# Tuning a nanobody against a hydrolase strand

The surface this nanobody covered was a largely hydrophobic one: a beta strand and its neighboring helices on an alpha/beta hydrolase from Pseudoroseomonas cervicalis. Structures and outcomes here were computed with a prediction model, and real binding may differ.

Target: MADYVAQARTALMQAGGPVVAIGHSLGALVAQRLLLEPRLRAAALLAPVPPEGLWLSSTRLALTDPALWAEAARMDAPPGSTPPELAPALFGAGMPVPLARDYAARLGGESRTALLEAQLPQPVPYGWLHGRPVLVLGAGEDRLIPEDAVRRCALWHGRHAEFLPGHGHLMMLEPGWPALADRLIAWLQALPG

Starting nanobody: QVQLQQSGGGLVQAGGSLRLSCAASGRTFSNADNGWFRQAPGKEREFVGGIYWIGGPTTYADSVRGRFTISRDDAKATVYLQMNSLKPEDTAVYYCATAKGVSKLSFGLYLLIWGQGTQVTVSS

In silico complex, binder last:
Amino acid sequence: MADYVAQARTALMQAGGPVVAIGHSLGALVAQRLLLEPRLRAAALLAPVPPEGLWLSSTRLALTDPALWAEAARMDAPPGSTPPELAPALFGAGMPVPLARDYAARLGGESRTALLEAQLPQPVPYGWLHGRPVLVLGAGEDRLIPEDAVRRCALWHGRHAEFLPGHGHLMMLEPGWPALADRLIAWLQALPG
Amino acid sequence: QVQLQQSGGGLVQAGGSLRLSCAASGRTFSNADNGWFRQAPGKEREFVGGIYWIGGPTTYADSVRGRFTISRDDAKATVYLQMNSLKPEDTAVYYCATAKGVSKLSFGLYLLIWGQGTQVTVSS
Repeated sequence: MADYVAQARTALMQAGGPVVAIGHSLGALVAQRLLLEPRLRAAALLAPVPPEGLWLSSTRLALTDPALWAEAARMDAPPGSTPPELAPALFGAGMPVPLARDYAARLGGESRTALLEAQLPQPVPYGWLHGRPVLVLGAGEDRLIPEDAVRRCALWHGRHAEFLPGHGHLMMLEPGWPALADRLIAWLQALPG
Repeated sequence: QVQLQQSGGGLVQAGGSLRLSCAASGRTFSNADNGWFRQAPGKEREFVGGIYWIGGPTTYADSVRGRFTISRDDAKATVYLQMNSLKPEDTAVYYCATAKGVSKLSFGLYLLIWGQGTQVTVSS
């Protein structure tokens, strides 16, 4: 986590003006950790890792779907890891299976340190402290970041969670991605300043 | 540092044309989505159109579809907005924007940066 946050902070400080962050999953957690940075005007959080981390969600998954939990626990596997069996968990029901498998085969592993740290609470400022506009947008069929985790993330920032029906965790890769784009554009249009 | 330098605005008669330019300074123009927004006095910001970095499709607001065209010159690190058949309702400050990726596609973070704006005034 610290390395990802430091890289994002460096990119943020090199921008020539105010910045809007758009983060997905772990990238949304990185964006949340930067909400006190002077150059960060606003953040859109897509299927976010919540401020309390994923340990509660991971524990629930282990109890309710042990097979999926075992596959998700292997996401920190060596480079070239690619469980095609994970593909159904990453996408909504509307995603063609051959396309889901193709994308899953291309996914690389994340840093083991970052994945372990993401299980634990992160130093994220509360909404009343940072005062920045935040969009919190979950996927209605996301099996990795459950609806309650997205709602707790939204509450942390003083917002209400919104959900895209029919989408899984990798919503930007699904045929329905225009609904995601439309919502982001509408939010950007409504931003003050 | 990355900055967006906008140019090409001004005053034009209704039915006329203008071409706006947005040049990115700094090292990386690749892996950036580009877009245009506009804001008329006393109105909310309006999305005009965008172009995706992976040779992807352009998209346009209904109010400008068929009249405005977005193009990109990667060699010059420049995005263009060609505005044809201009109407008084197109009078606004036009902002270019770029969204630069910081991490991998699947678990990514994008930073959206704006230009300072270019005035376009369309007289009737």

Residues are numbered sequentially along each chain, without an antibody numbering scheme. At the start, the binder's CDR3 loop ran alongside the target's strand, hydrogen-bonding backbone to backbone with Val20, Ile22 and His24. The binder's framework residues Phe37 and Phe47 rested on the target helix carrying Ile185, Leu188 and Gln189.

## Round 1: I54T

Ile54, in the binder's CDR2, had no lasting contact with the target. Introducing I54T brought no real shift in predicted binding, and the starting design stayed. Threonine made no steady contact either, so its added polarity probably had little to act on.

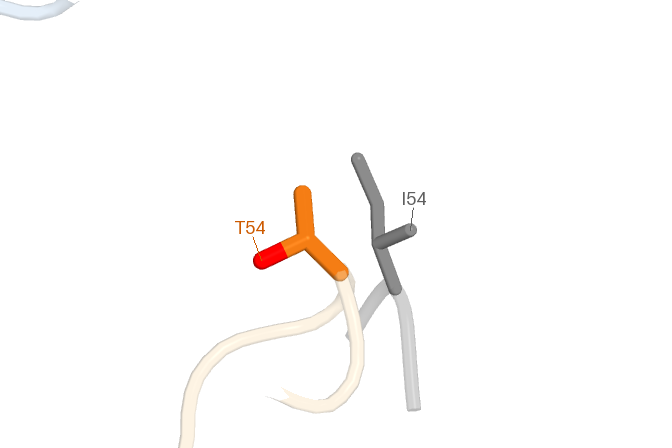
I54T, with no target residue close enough to draw; close-ups show the old side chain in gray, the new in orange and target residues in blue. Only one of the repeated predictions is pictured each time, with dashes for its possible hydrogen bonds; the text follows the consensus of the predictions, so the two can differ.

## Round 2: G108E/L109H

In CDR3, Gly108 shared a backbone hydrogen bond with the target's His24, while Leu109 leaned on the target's Val30. G108E/L109H rendered the binder far less potent in the prediction and was dropped.

The model could not place this variant with confidence. Adding a charge and a polar ring beside a hydrophobic surface may have disturbed the strand pairing, though this round could not separate the two mutations.

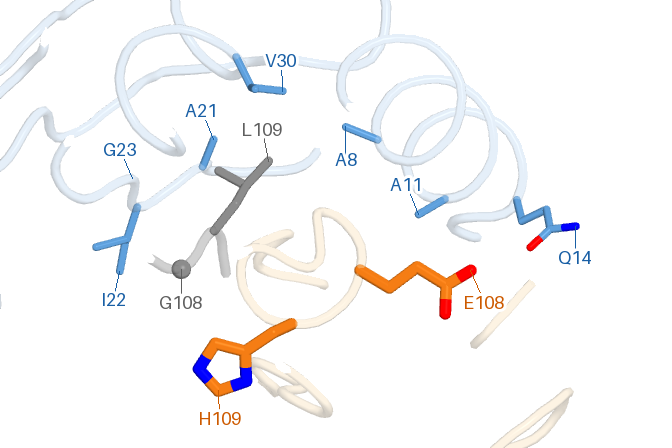
G108E/L109H laid onto the earlier design's pose, near target residues Ala21, Ile22, Gly23 and Val30.

## Round 3: I113M

The binder's Ile113 sat against the target's Ala15. Relative to the best design so far, I113M made an equivalent predicted binder and was not kept. Methionine held that contact and also reached the target's Gly16, suggesting that either hydrophobic side chain could serve.

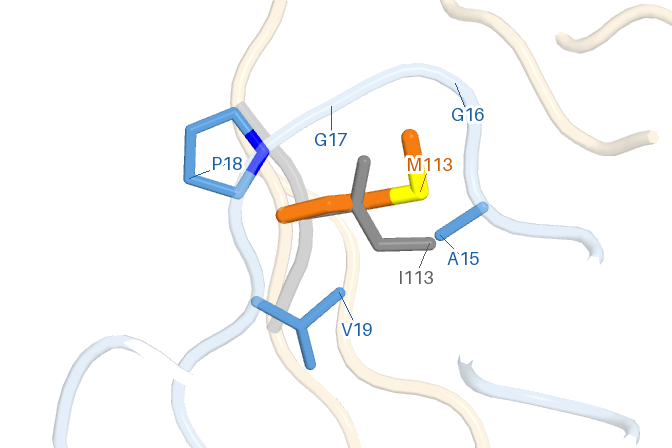
I113M beside the target stretch from Ala15 to Val19.

## Round 4: Y110Q/L112M

In CDR3, Tyr110 and Leu112 made backbone hydrogen bonds to the target's Ile22 and Val20, respectively. Leu112 also nestled against Val20 and the target's Leu188. Together, Y110Q/L112M strengthened predicted binding, giving a new best design.

Gln110 and Met112 kept the same partners, so the contacts did not explain the gain. Flexible methionine may have settled more comfortably, or glutamine may have fitted better than a bulky ring, but neither was tested alone.

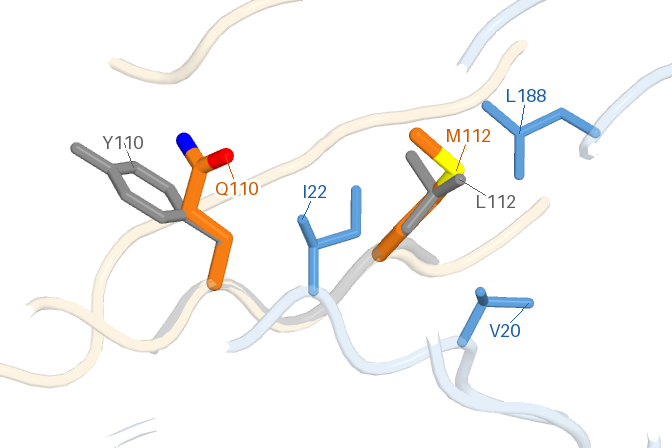
Y110Q/L112M with target residues Val20, Ile22 and Leu188.

## Round 5: Y52R

Tyr52, in CDR2, lay against the target's Trp177. With Y52R, the binder was expected to bind more avidly, and the mutation was carried forward.

Arg52 also lay against Trp177. Arginine's flat, positively charged tip can interact favorably with an aromatic face, a plausible reason for the improvement.

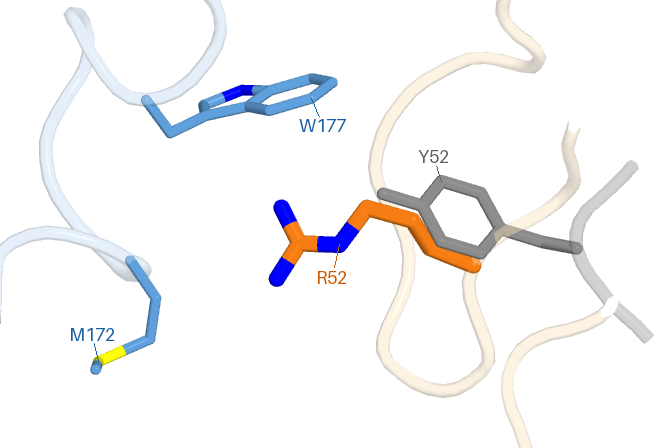
Y52R with target residues Met172 and Trp177.

## Round 6: S103R

The binder's Ser103, in CDR3, had no steady partner on the target. S103R produced essentially no change in computed binding, so serine stayed.

Arginine both touched and hydrogen-bonded to the target's Tyr4. The cost of ordering a long side chain and stripping away its water may have canceled the benefit.

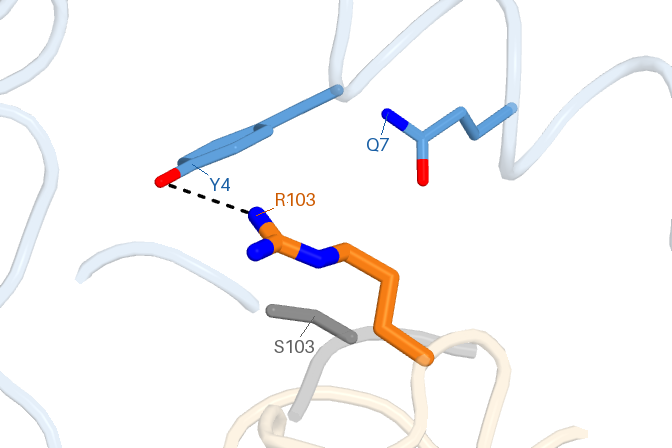
S103R near target residues Tyr4 and Gln7.

## Round 7: L109W

In the best design so far, Leu109 was tucked against the target's Gly27 and Val30. L109W left the binder much less potent by prediction and was rejected.

No reliable binding pose emerged. Tryptophan is hydrophobic too, but its rigid double ring was probably a poor match for the space leucine occupied.

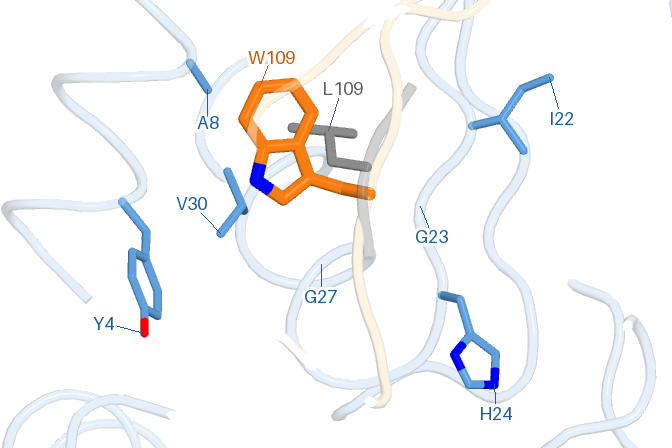
L109W among target residues including Ala8, Ile22, Gly27 and Val30.

## Round 8: L105F

Leu105, in CDR3, rested on the target's Tyr4. Compared with the best design so far, L105F gave a binder predicted to be about as good, and it was set aside. Phenylalanine only grazed the target's Tyr4 and Gly109, which suggests that close packing here mattered little.

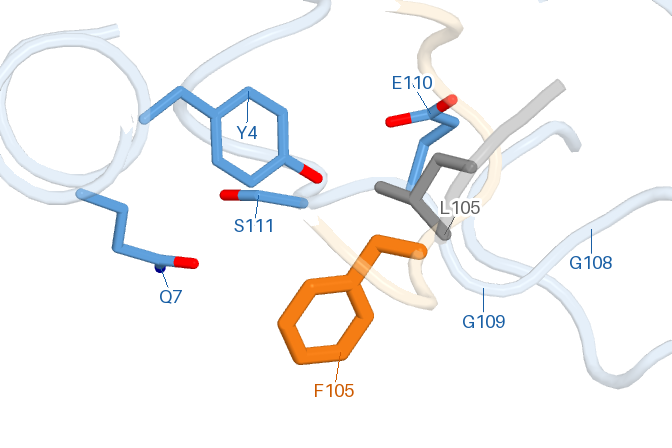
L105F near the target's Tyr4, Gln7 and the stretch from Gly108 to Ser111.

## Round 9: L109F

This round returned to the binder's Leu109, seated against the target's Gly27 and Val30. L109F weakened modelled binding, and leucine stayed.

Phenylalanine kept those neighbors and reached the target's Ala8, Ala21, Ala31 and Leu34. Elsewhere, however, the binder's Val102 lost touch with Ala8, and its Leu111 with the target's Val19. The ring seems to have made room for itself at the expense of the surrounding loop's fit.

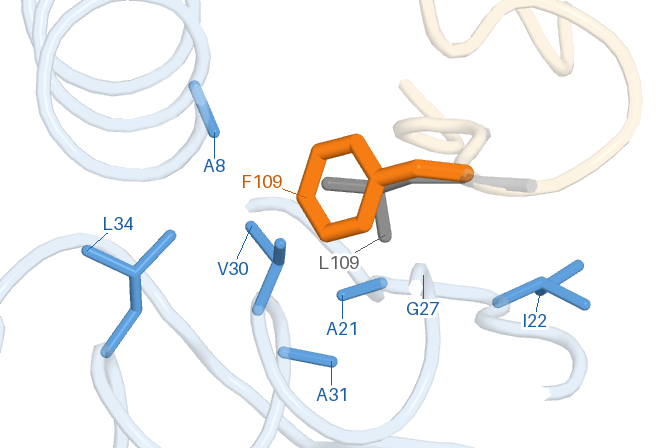
L109F with target residues Ala8, Ala21, Ile22, Gly27, Val30, Ala31 and Leu34.

## Round 10: F107Y

The binder's Phe107 touched the target's Leu107 and Leu173. With F107Y, the binder was expected to bind much as before, and the mutation was not adopted.

Tyrosine instead met the target's Ser25, Leu26, Met75 and Glu110, with a backbone hydrogen bond to Glu110. This part of CDR3 apparently had more than one comparable way to sit.

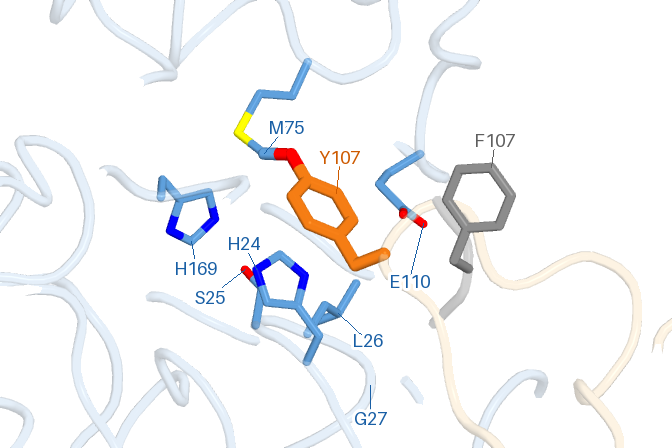
F107Y, with the old binder laid onto the new pose, near target residues Ser25, Leu26, Met75 and Glu110.

## Round 11: L109H

Here histidine alone replaced the binder's Leu109, the neighbor of the target's Gly27 and Val30. L109H brought a steep decline in predicted binding and was discarded.

Again the model found no trustworthy pose. Histidine was thus damaging without G108E and could account for round 2. All the rings tried here fared worse than leucine, pointing to a need for both nonpolar character and a compact aliphatic shape.

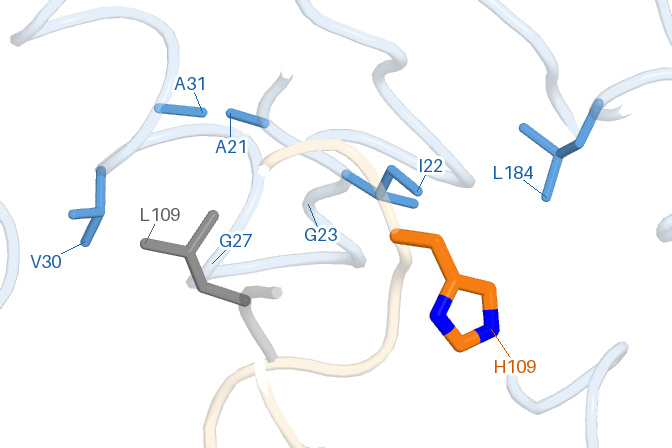
L109H laid onto the earlier design's pose, near target residues Ala21, Gly27, Val30 and Ala31.

## Round 12: I54S

Ile54 of CDR2 now just brushed the target's Leu173. I54S made the binder neither more nor less potent in the model, and isoleucine remained.

Serine found no steady partner, although the binder's Ser106 gained a backbone hydrogen bond to the target's Glu110. As with threonine, position 54 seemed too peripheral to matter.

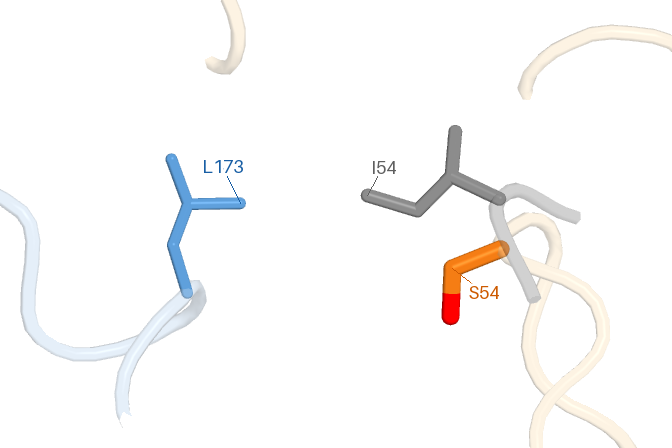
I54S near the target's Leu173.

## Round 13: S106W/G108K

The binder's Ser106 hydrogen-bonded to the target's Glu110, and its Gly108 paired with the backbone of the target's His24. Against the best design so far, S106W/G108K made a poorer predicted binder and was dropped.

Lys108 preserved the backbone bond and formed a salt bridge with Glu110, while Trp106 had no stable contact. Losing serine's bond or glycine's flexibility may have outweighed the salt bridge, but the pair could not show which.

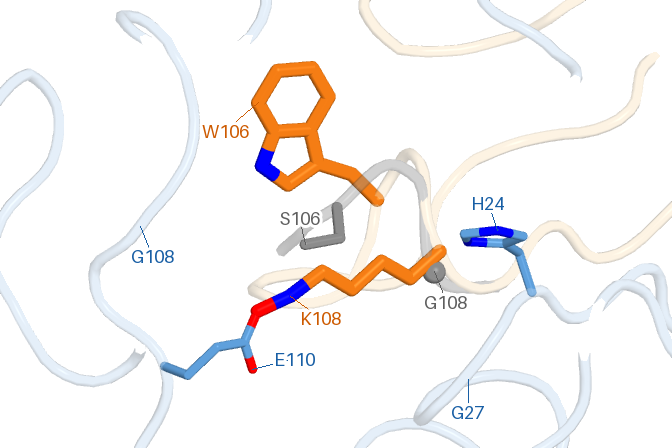
S106W/G108K with the target's His24, Gly27, Gly108 and Glu110.

## Round 14: G55D/P57R

In CDR2, Gly55 made no consistent target contact, and Pro57 touched the target's Trp177. G55D/P57R strengthened computed binding and became the best design so far.

Asp55 still had no steady target partner, while Arg57 joined Arg52 against Trp177. Another arginine may have suited that aromatic ring, or the mutations may have reshaped the loop. Neither could be credited alone.

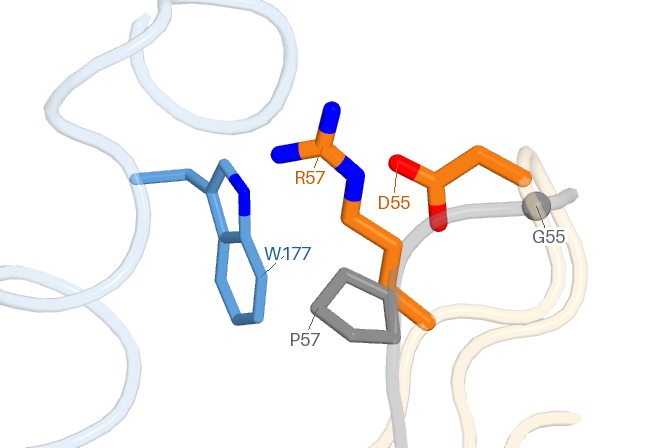
G55D/P57R with the target's Trp177.

## Round 15: S106A/L111P

The binder's Ser106 lightly touched the target's His24, Ser25 and Glu110. Its Leu111 sat among the target's Ala11, Leu12, Val19 and Ala21. With S106A/L111P, the binder was expected to bind far less avidly, and the pair was rejected.

The variant could not be confidently positioned. Proline was the likelier cause, since it tends to disrupt strands and would give up much of leucine's hydrophobic reach, but a contribution from S106A could not be excluded.

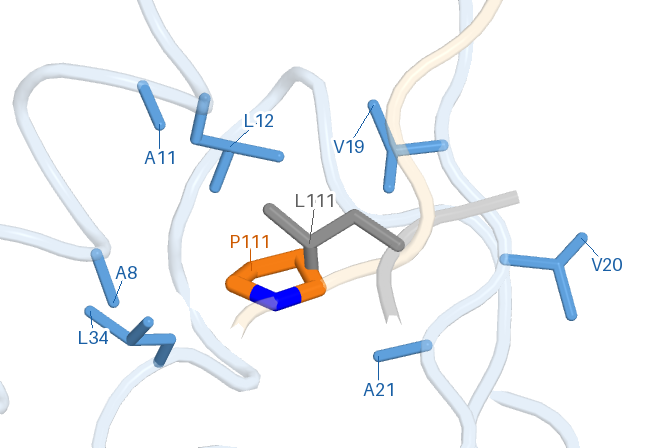
L111P among target residues including Ala11, Leu12, Val19 and Ala21.

## What this target wants

The overall best design came from round 14 and carried Y52R/G55D/P57R/Y110Q/L112M. Its predicted binding was far better than the starting nanobody's, and its interface was modelled with confidence.

Final nanobody: QVQLQQSGGGLVQAGGSLRLSCAASGRTFSNADNGWFRQAPGKEREFVGGIRWIDGRTTYADSVRGRFTISRDDAKATVYLQMNSLKPEDTAVYYCATAKGVSKLSFGLQLMIWGQGTQVTVSS

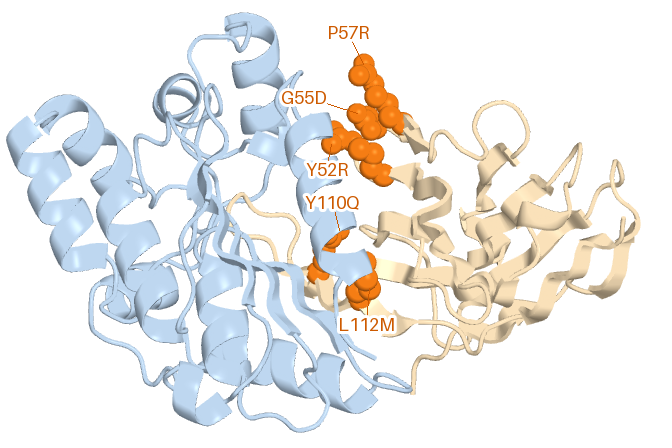
The final complex, with the target in pale blue, the binder in pale orange and side chains that differ from the start as orange spheres.

The predictions favored an intact CDR3 strand, with binder positions 108, 110 and 112 bonded to the backbone of the target's His24, Ile22 and Val20. Along it, they favored leucine at 109 against the target's Val30, and the combination of Gln110 with a hydrophobic Met112. The binder's Leu111 filled the neighboring nonpolar patch, while its Phe37 and Phe47, never varied, covered the target helix around Leu188.

In CDR2, they favored Arg52, which lay on the target's Trp177 and, in the final model, hydrogen-bonded to the backbone of the target's Met172. Arg57 was favored in combination with Asp55. Binder positions 54, 103, 105, 107 and 113 tolerated the substitutions tried without gaining from them.

The predictions argued most clearly against rings at binder position 109. Charges at 108 and proline at 111 also looked risky, though they were tested only alongside other mutations. On this surface, added contacts were not enough, and the favored side chains were those that left the strand pairing and its packing intact.